# Mutating a minibinder against PTS sugar transporter subunit IIB

The target is PTS sugar transporter subunit IIB from Bacillales.

Target sequence: MKLLLVCSAGMSTSILVNKMQQAAAENDVTAEIHAIAESDLQQHVEGSDVVLIGPQIRYLEKNIRQTVEPFGVKCDVMDQSAFGMMRGDQILEQARQLMK

Starting binder sequence: SILEIFEEILEKMEDIAERLEEEDPELAEVLEIHIELFSKLIDMLENASEEEFEKRKKYILAQLDVMQQVILAFEGKGIEEVEEFEELIEEANQ

Backbone model:
Amino acid sequence: MKLLLVCSAGMSTSILVNKMQQAAAENDVTAEIHAIAESDLQQHVEGSDVVLIGPQIRYLEKNIRQTVEPFGVKCDVMDQSAFGMMRGDQILEQARQLMK
Amino acid sequence: SILEIFEEILEKMEDIAERLEEEDPELAEVLEIHIELFSKLIDMLENASEEEFEKRKKYILAQLDVMQQVILAFEGKGIEEVEEFEELIEEANQ
Repeated sequence: MKLLLVCSAGMSTSILVNKMQQAAAENDVTAEIHAIAESDLQQHVEGSDVVLIGPQIRYLEKNIRQTVEPFGVKCDVMDQSAFGMMRGDQILEQARQLMK
Repeated sequence: SILEIFEEILEKMEDIAERLEEEDPELAEVLEIHIELFSKLIDMLENASEEEFEKRKKYILAQLDVMQQVILAFEGKGIEEVEEFEELIEEANQ
């Protein structure tokens, strides 16, 4: 699974990515996880399986969904409580449910 | 000014994290991560051009909504600074 985490500036998402990678390893989940800025989304969306939108940029949800729609990529806004608490296991599970 | 309100919010977040270090050090660590992020966002807003200021302010306000949900987990712990934090967030959204 190739997963893109989209936020405006890429801030704080490295810690979340690390926690998600730990959860993936603990559960034997193969996941390639990248944090990118919204401005870079067009360059990375092709070939991705899931895009999760940072809650801080929820106001861009419509634009982001329009960008990913032609590629058939699953898209959702990260659960705000899980993001705020840095619960990488819960964010990873959210992405996995979108694949089902 | 909105920057002065954001600086007061940052100071309150630091107070809350200090209060939590003994009671729930794991939650204090989470809050410290957000404190560091918020401090950088304030610096970015201070250095923003006129065109970028409103966009960066909007991002910071959205980040405060995230922070509010984190801090609501502490409401039952009797930390007075949580109420002050919430009042400052309401002021910032005006």

All structures and binding effects described here are computed predictions, not experimental measurements.

## Residues on binder helices 2 and 3

The first mutant carries p.Ile33Asn on binder helix 2, where the isoleucine rests against target Ile15. The mutation leaves the predicted interaction essentially undisturbed, so the starting sequence remains the working design. Asn33 still meets target Ile15 and also reaches Met86, which may offset the loss of hydrophobic character.

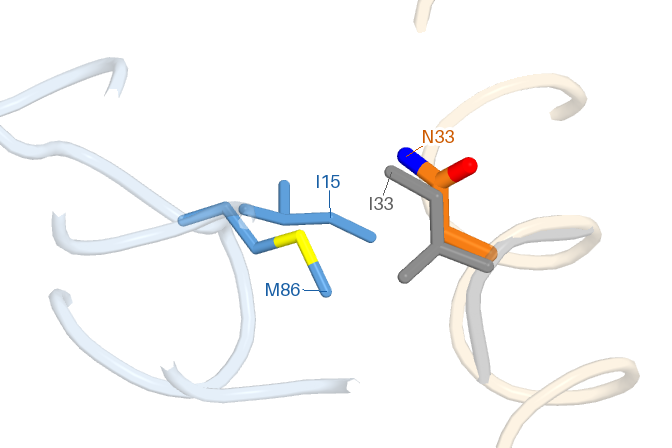
Close-up of p.Ile33Asn, with the old side chain in gray, the new one in orange, and target Ile15 and Met86 in blue. Dashes in these pictures mark polar contacts in a single prediction; the description keeps to bonds found in a majority of the models.

On helix 3, p.Tyr59Thr replaces a ring that lies against target Ser8, Gln56 and Ile57. The model classes the mutation as affinity-enhancing, and it enters the working design. Thr59 keeps the Gln56 contact and hydrogen-bonds to the target's own Tyr59, as does the backbone of binder Lys55. Elsewhere, binder His34 reaches target Phe83 and binder Gln69 hydrogen-bonds to target Gln80, while binder Gln63 loses its bond to target Gln56. The smaller side chain plausibly lets the helix settle against target Tyr59.

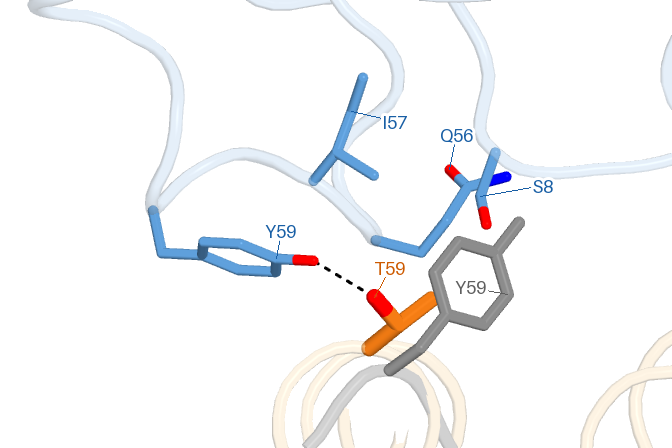
The p.Tyr59Thr site with target Ser8, Gln56, Ile57 and Tyr59.

The mutation p.Glu46Lys reverses a charge on helix 2, at a residue with no lasting target contact. Per the model, it probably does not alter affinity, and it is not kept. The lysine finds no steady partner either, which would explain why the charge matters little.

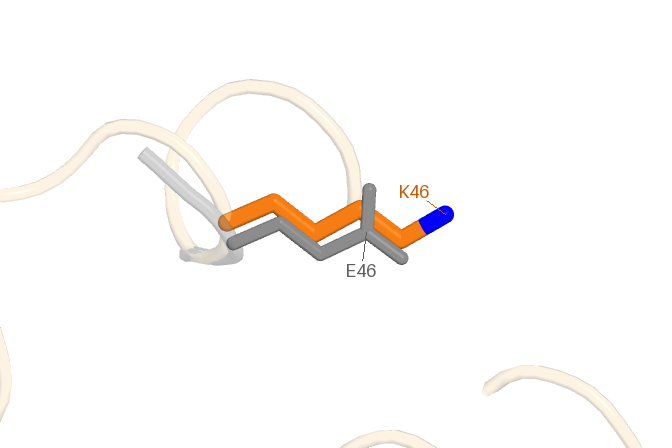
The p.Glu46Lys site, with no target residue near enough to draw.

On helix 3, p.Ala73Val enlarges another residue that lacks a steady contact. Carrying it, the binder probably binds no differently from the working design, and Ala73 stays. Valine also fails to engage the target, so its extra hydrophobic surface seems to go unused.

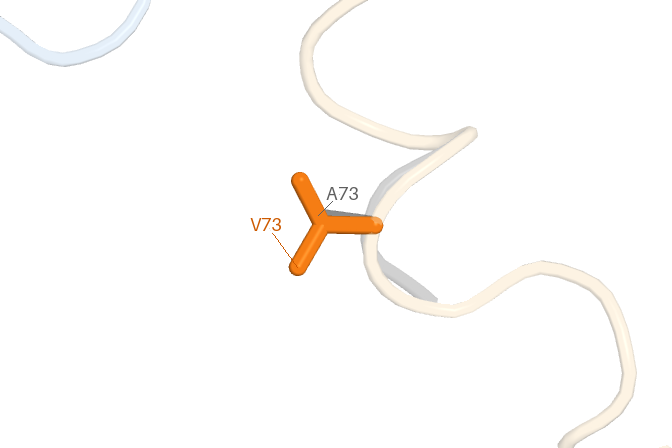
The p.Ala73Val site, with no target residue within drawing range.

The mutation p.Gln63Ser shortens a helix 3 side chain that now only grazes target Gln56 and Phe83. In this binder, it has little effect on predicted binding and is set aside. Ser63 does hydrogen-bond to target Gln56, but such a bond may merely replace those both groups would make with water.

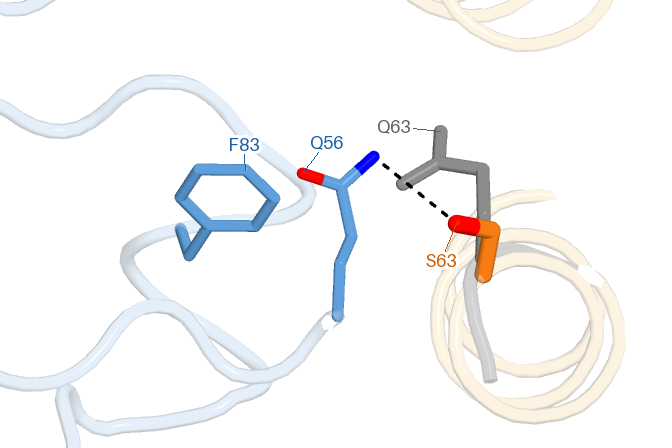
The p.Gln63Ser site with target Gln56 and Phe83.

Back on helix 2, p.Lys40Asn removes the charge from a residue with no persistent target contact. For this mutant, computed binding is steady, and Lys40 is retained. Asn40 brushes target Gly10, apparently too lightly to matter.

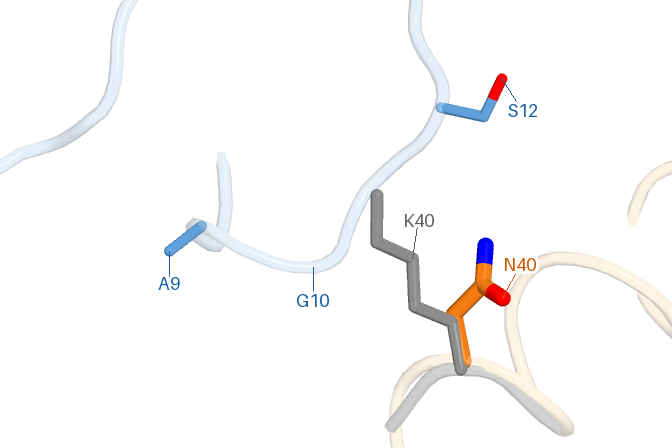
The p.Lys40Asn site with target Ala9, Gly10 and Ser12.

## Around target Gln80 and Met11

The mutation p.Gln69Phe replaces a helix 3 glutamine that lies against target Gln80 and hydrogen-bonds to it. Due to this change, the modelled interaction is undermined, and Gln69 stays. Phe69 touches target Gln80 and Ser81, the backbone of binder Asp65 bonds to target Gln80, and binder Val66 meets target Pro55. These gains apparently do not repay the cost of putting a rigid, nonpolar ring beside polar groups in place of a hydrogen-bonding amide.

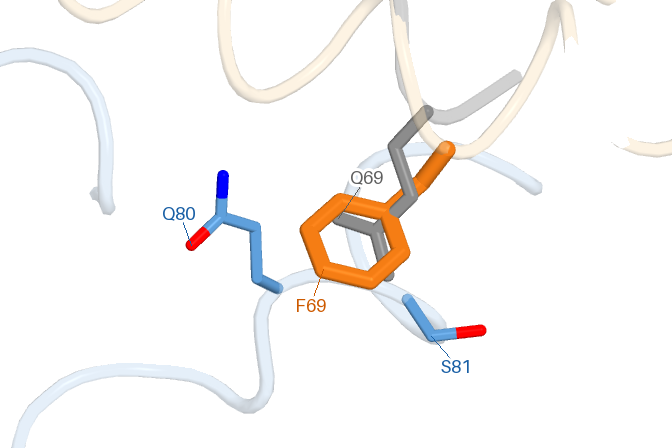
The p.Gln69Phe site with target Gln80 and Ser81.

On helix 2, p.Leu37Asp puts a carboxylate where leucine only skims target Ser12 and Gln56. The prediction marks it as affinity-enhancing, and it joins p.Tyr59Thr in the working design. Asp37 sits against target Gly10 and hydrogen-bonds to the backbone of Met11 and Ser12, as well as the Ser12 side chain. Binder Ile33 also reaches target Met11, and binder Gln63 regains its bond to target Gln56. Target Met11 and Ser12 lie at the start of a helix, where backbone NH groups typically lack partners, so the aspartate probably serves as a cap.

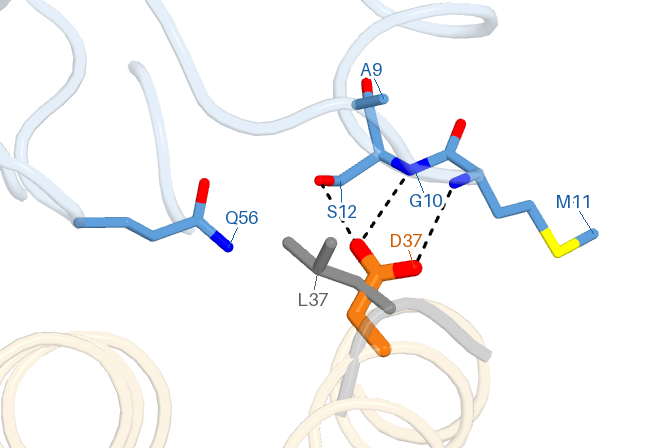
The p.Leu37Asp site with target Ala9, Gly10, Met11, Ser12 and Gln56.

The mutation p.Gln69Met alters a glutamine that now touches target Gln80 without a hydrogen bond. According to the model, affinity probably stays about the same, and the mutation is not adopted. Met69 spreads over target Gln80, Ser81 and Gly84. Its flexible chain may fit more easily than phenylalanine, although the two mutants come from different working designs.

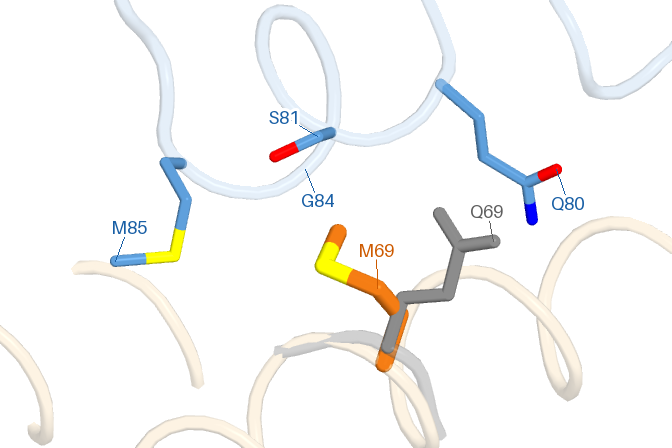
The p.Gln69Met site with target Gln80, Ser81, Gly84 and Met85.

On helix 2, p.Glu36Gln neutralizes a side chain that leans on target Met11. With this mutation, the binder is expected to bind much like the working design, which keeps Glu36. Gln36 makes the same contact, suggesting that the charge contributes little.

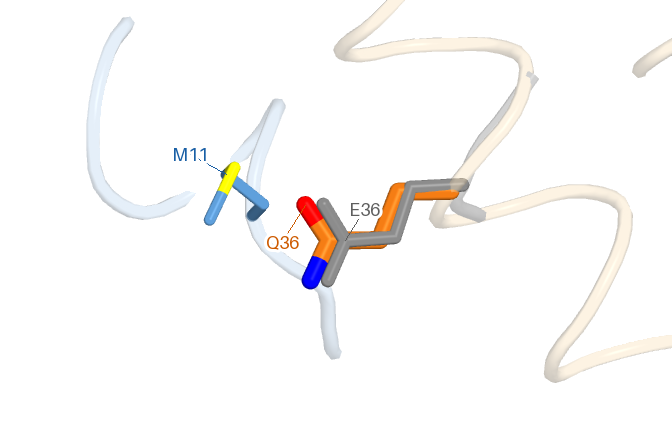
The p.Glu36Gln site with target Met11.

The mutation p.Asp37Tyr replaces the aspartate that touches target Gly10 and hydrogen-bonds to Met11 and Ser12. In this binder, it reduces predicted binding, so Asp37 remains. Tyr37 bonds to target Ser8 and contacts Ser8, Gly10, Met11 and Gln56, but the bonds to the helix end disappear, and binder Ile33 parts from target Met11. Since both leucine and tyrosine fare worse than aspartate, the site appears to prefer a compact hydrogen-bond acceptor over bulk.

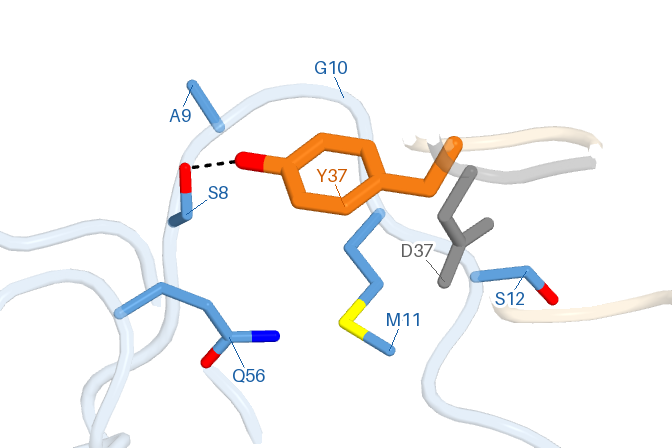
The p.Asp37Tyr site with target Ser8, Gly10, Met11, Ser12 and Gln56.

## Helix 2 and the target's methionines

The mutation p.Val30Asn introduces an amide where valine rests on target Met85. For this mutant, predicted binding holds level, and Val30 stays. Asn30 hydrogen-bonds to the backbone of target Met85 and contacts both Met85 and Met86. The cost of stripping water from the amide may cancel the benefit.

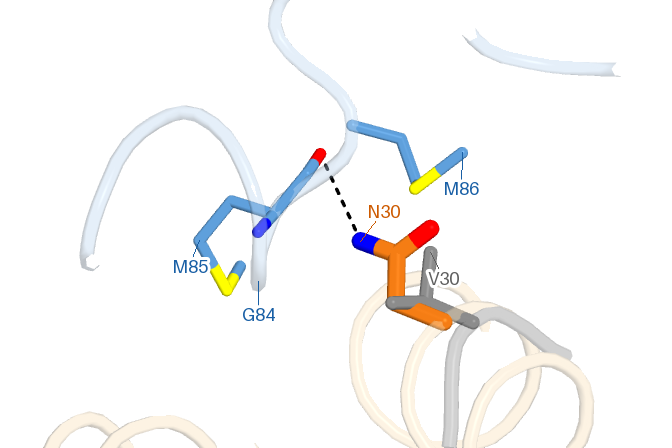
The p.Val30Asn site with target Gly84, Met85 and Met86.

With p.Glu36Met, a nonpolar chain replaces the glutamate lying against target Met11. The change leaves the computed interaction largely undisturbed and is not carried forward. Met36 touches the same residue, as glutamate and glutamine do, so this contact seems indifferent to polarity among chains of similar length.

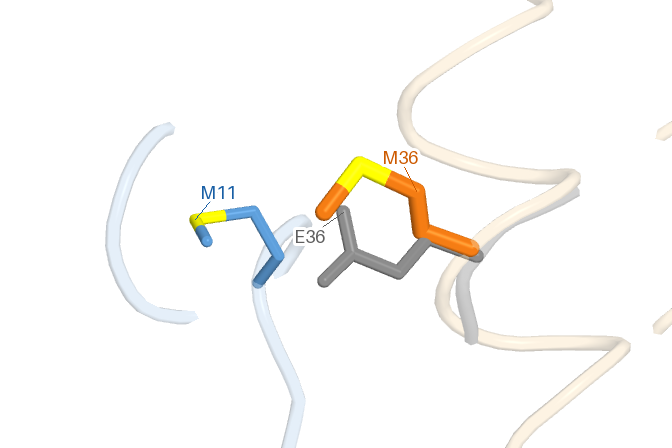
The p.Glu36Met site with target Met11.

The mutation p.Leu27Tyr places a ring where leucine contacts target Met85. It is predicted to be affinity-neutral, and Leu27 is retained. Tyr27 meets the same methionine and gains no partner, so the added bulk appears to be tolerated but unused.

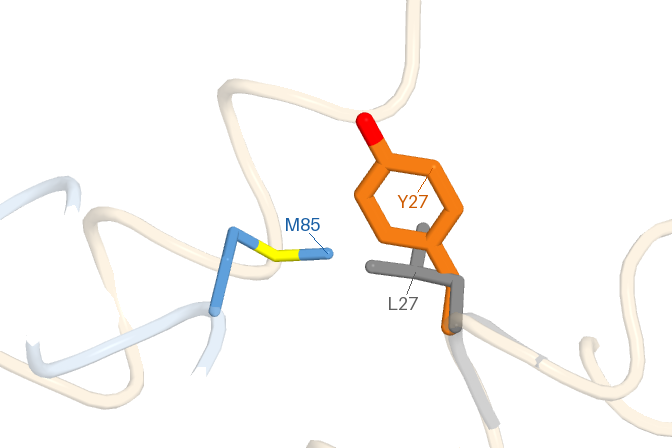
The p.Leu27Tyr site with target Met85.

The mutation p.His34Phe exchanges one ring for another. The histidine contacts target Phe83, Gly84 and Met86 and hydrogen-bonds to the Gly84 backbone. Per the model, the exchange probably lowers affinity, and His34 stays. Phe34 keeps those neighbors and adds target Ser12, but cannot form the hydrogen bond. Binder Val30 also separates from target Met85, and binder Gln63 from target Gln56. The histidine's bond may therefore help position both helices.

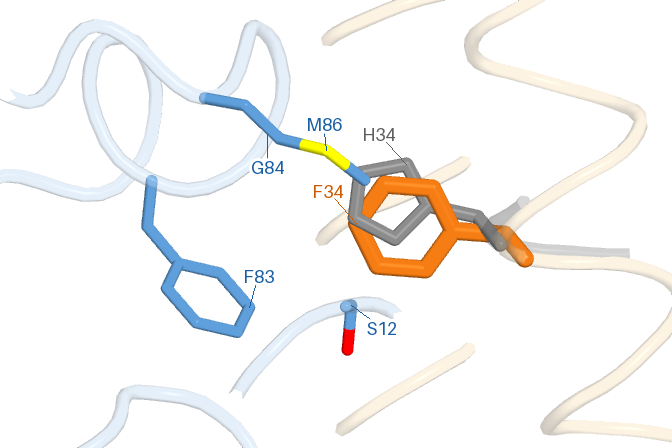
The p.His34Phe site with target Ser12, Phe83, Gly84 and Met86.

## Helix 3 at target Gln56 and the far end of helix 2

On helix 3, p.Ala62Gly removes the methyl group of an alanine that sits against target Gln56. Carrying it, the binder is predicted to bind more strongly, and this mutant becomes the working design. Gly62 only grazes target Gln56, binder Val66 gains contact with target Pro55, and binder Gln63 loses its hydrogen bond to target Gln56. Glycine usually costs helix stability, but here the extra room may let the helix seat better. The contacts alone do not establish the cause.

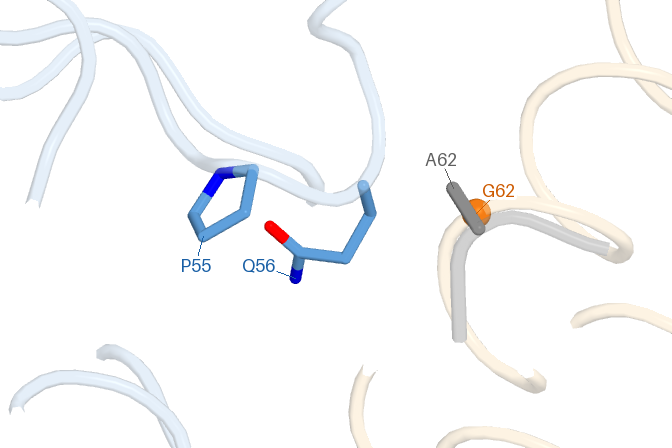
The p.Ala62Gly site with target Pro55 and Gln56.

The mutation p.Glu46Lys recurs in this new background, where the glutamate still has no stable target contact. In this binder, it does not appreciably alter modelled binding and is left out. Lys46 again has no lasting partner, consistent with a position outside the interface.

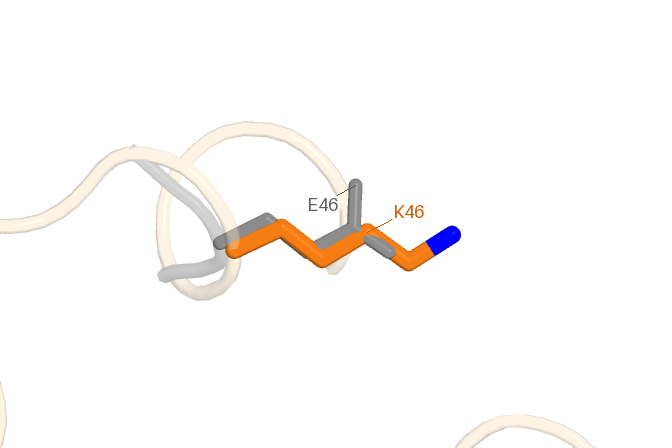
The p.Glu46Lys site, with no target residue close enough to show.

## The interface as a whole

The best design combines p.Leu37Asp + p.Tyr59Thr + p.Ala62Gly. It is predicted to bind far better than the starting binder, and its interface is modelled with confidence.

Final binder sequence: SILEIFEEILEKMEDIAERLEEEDPELAEVLEIHIEDFSKLIDMLENASEEEFEKRKKTILGQLDVMQQVILAFEGKGIEEVEEFEELIEEANQ

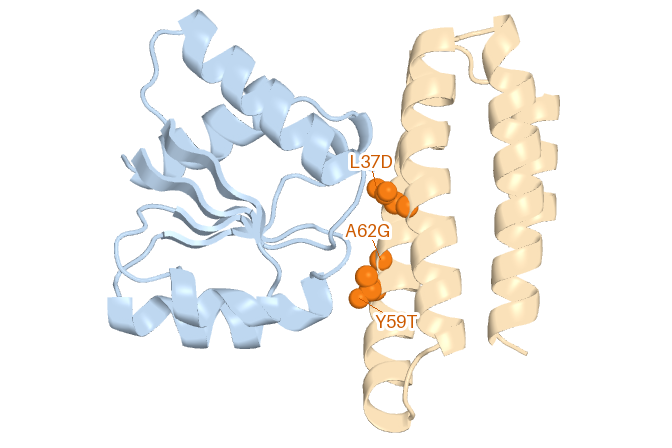
The final complex, with the target in pale blue, the binder in pale orange, and the side chains that differ from the start as orange spheres.

On binder helix 2, the predictions favor polar side chains that pair with the target's backbone: aspartate at position 37 for target Met11 and Ser12, and histidine at 34 for target Gly84. Around them, binder Leu27, Val30, Ile33 and Glu36 cover target Met11, Ile15, Met85 and Met86, and each accepts the substitutions tried without clear gain or loss.

On helix 3, they favor small residues near target Gln56: threonine at 59, which hydrogen-bonds to target Tyr59, and glycine at 62. In the final model, binder Lys55 forms a salt bridge with target Glu38, binder Lys58 rests on target Tyr59, and the binder Asp65 backbone bonds to target Gln80. Binder Val66 and Val70 cover target Pro55, Gln80, Phe83 and Gly84. No mutant tests these supporting positions. Position 69 accepts a flexible glutamine or methionine.

The predictions disfavor phenylalanine at binder positions 34 and 69, tyrosine at 37 and 59, and leucine at 37. Extra contacts alone bring no reliable computed benefit, and they are a poor trade for a hydrogen bond to the target's backbone.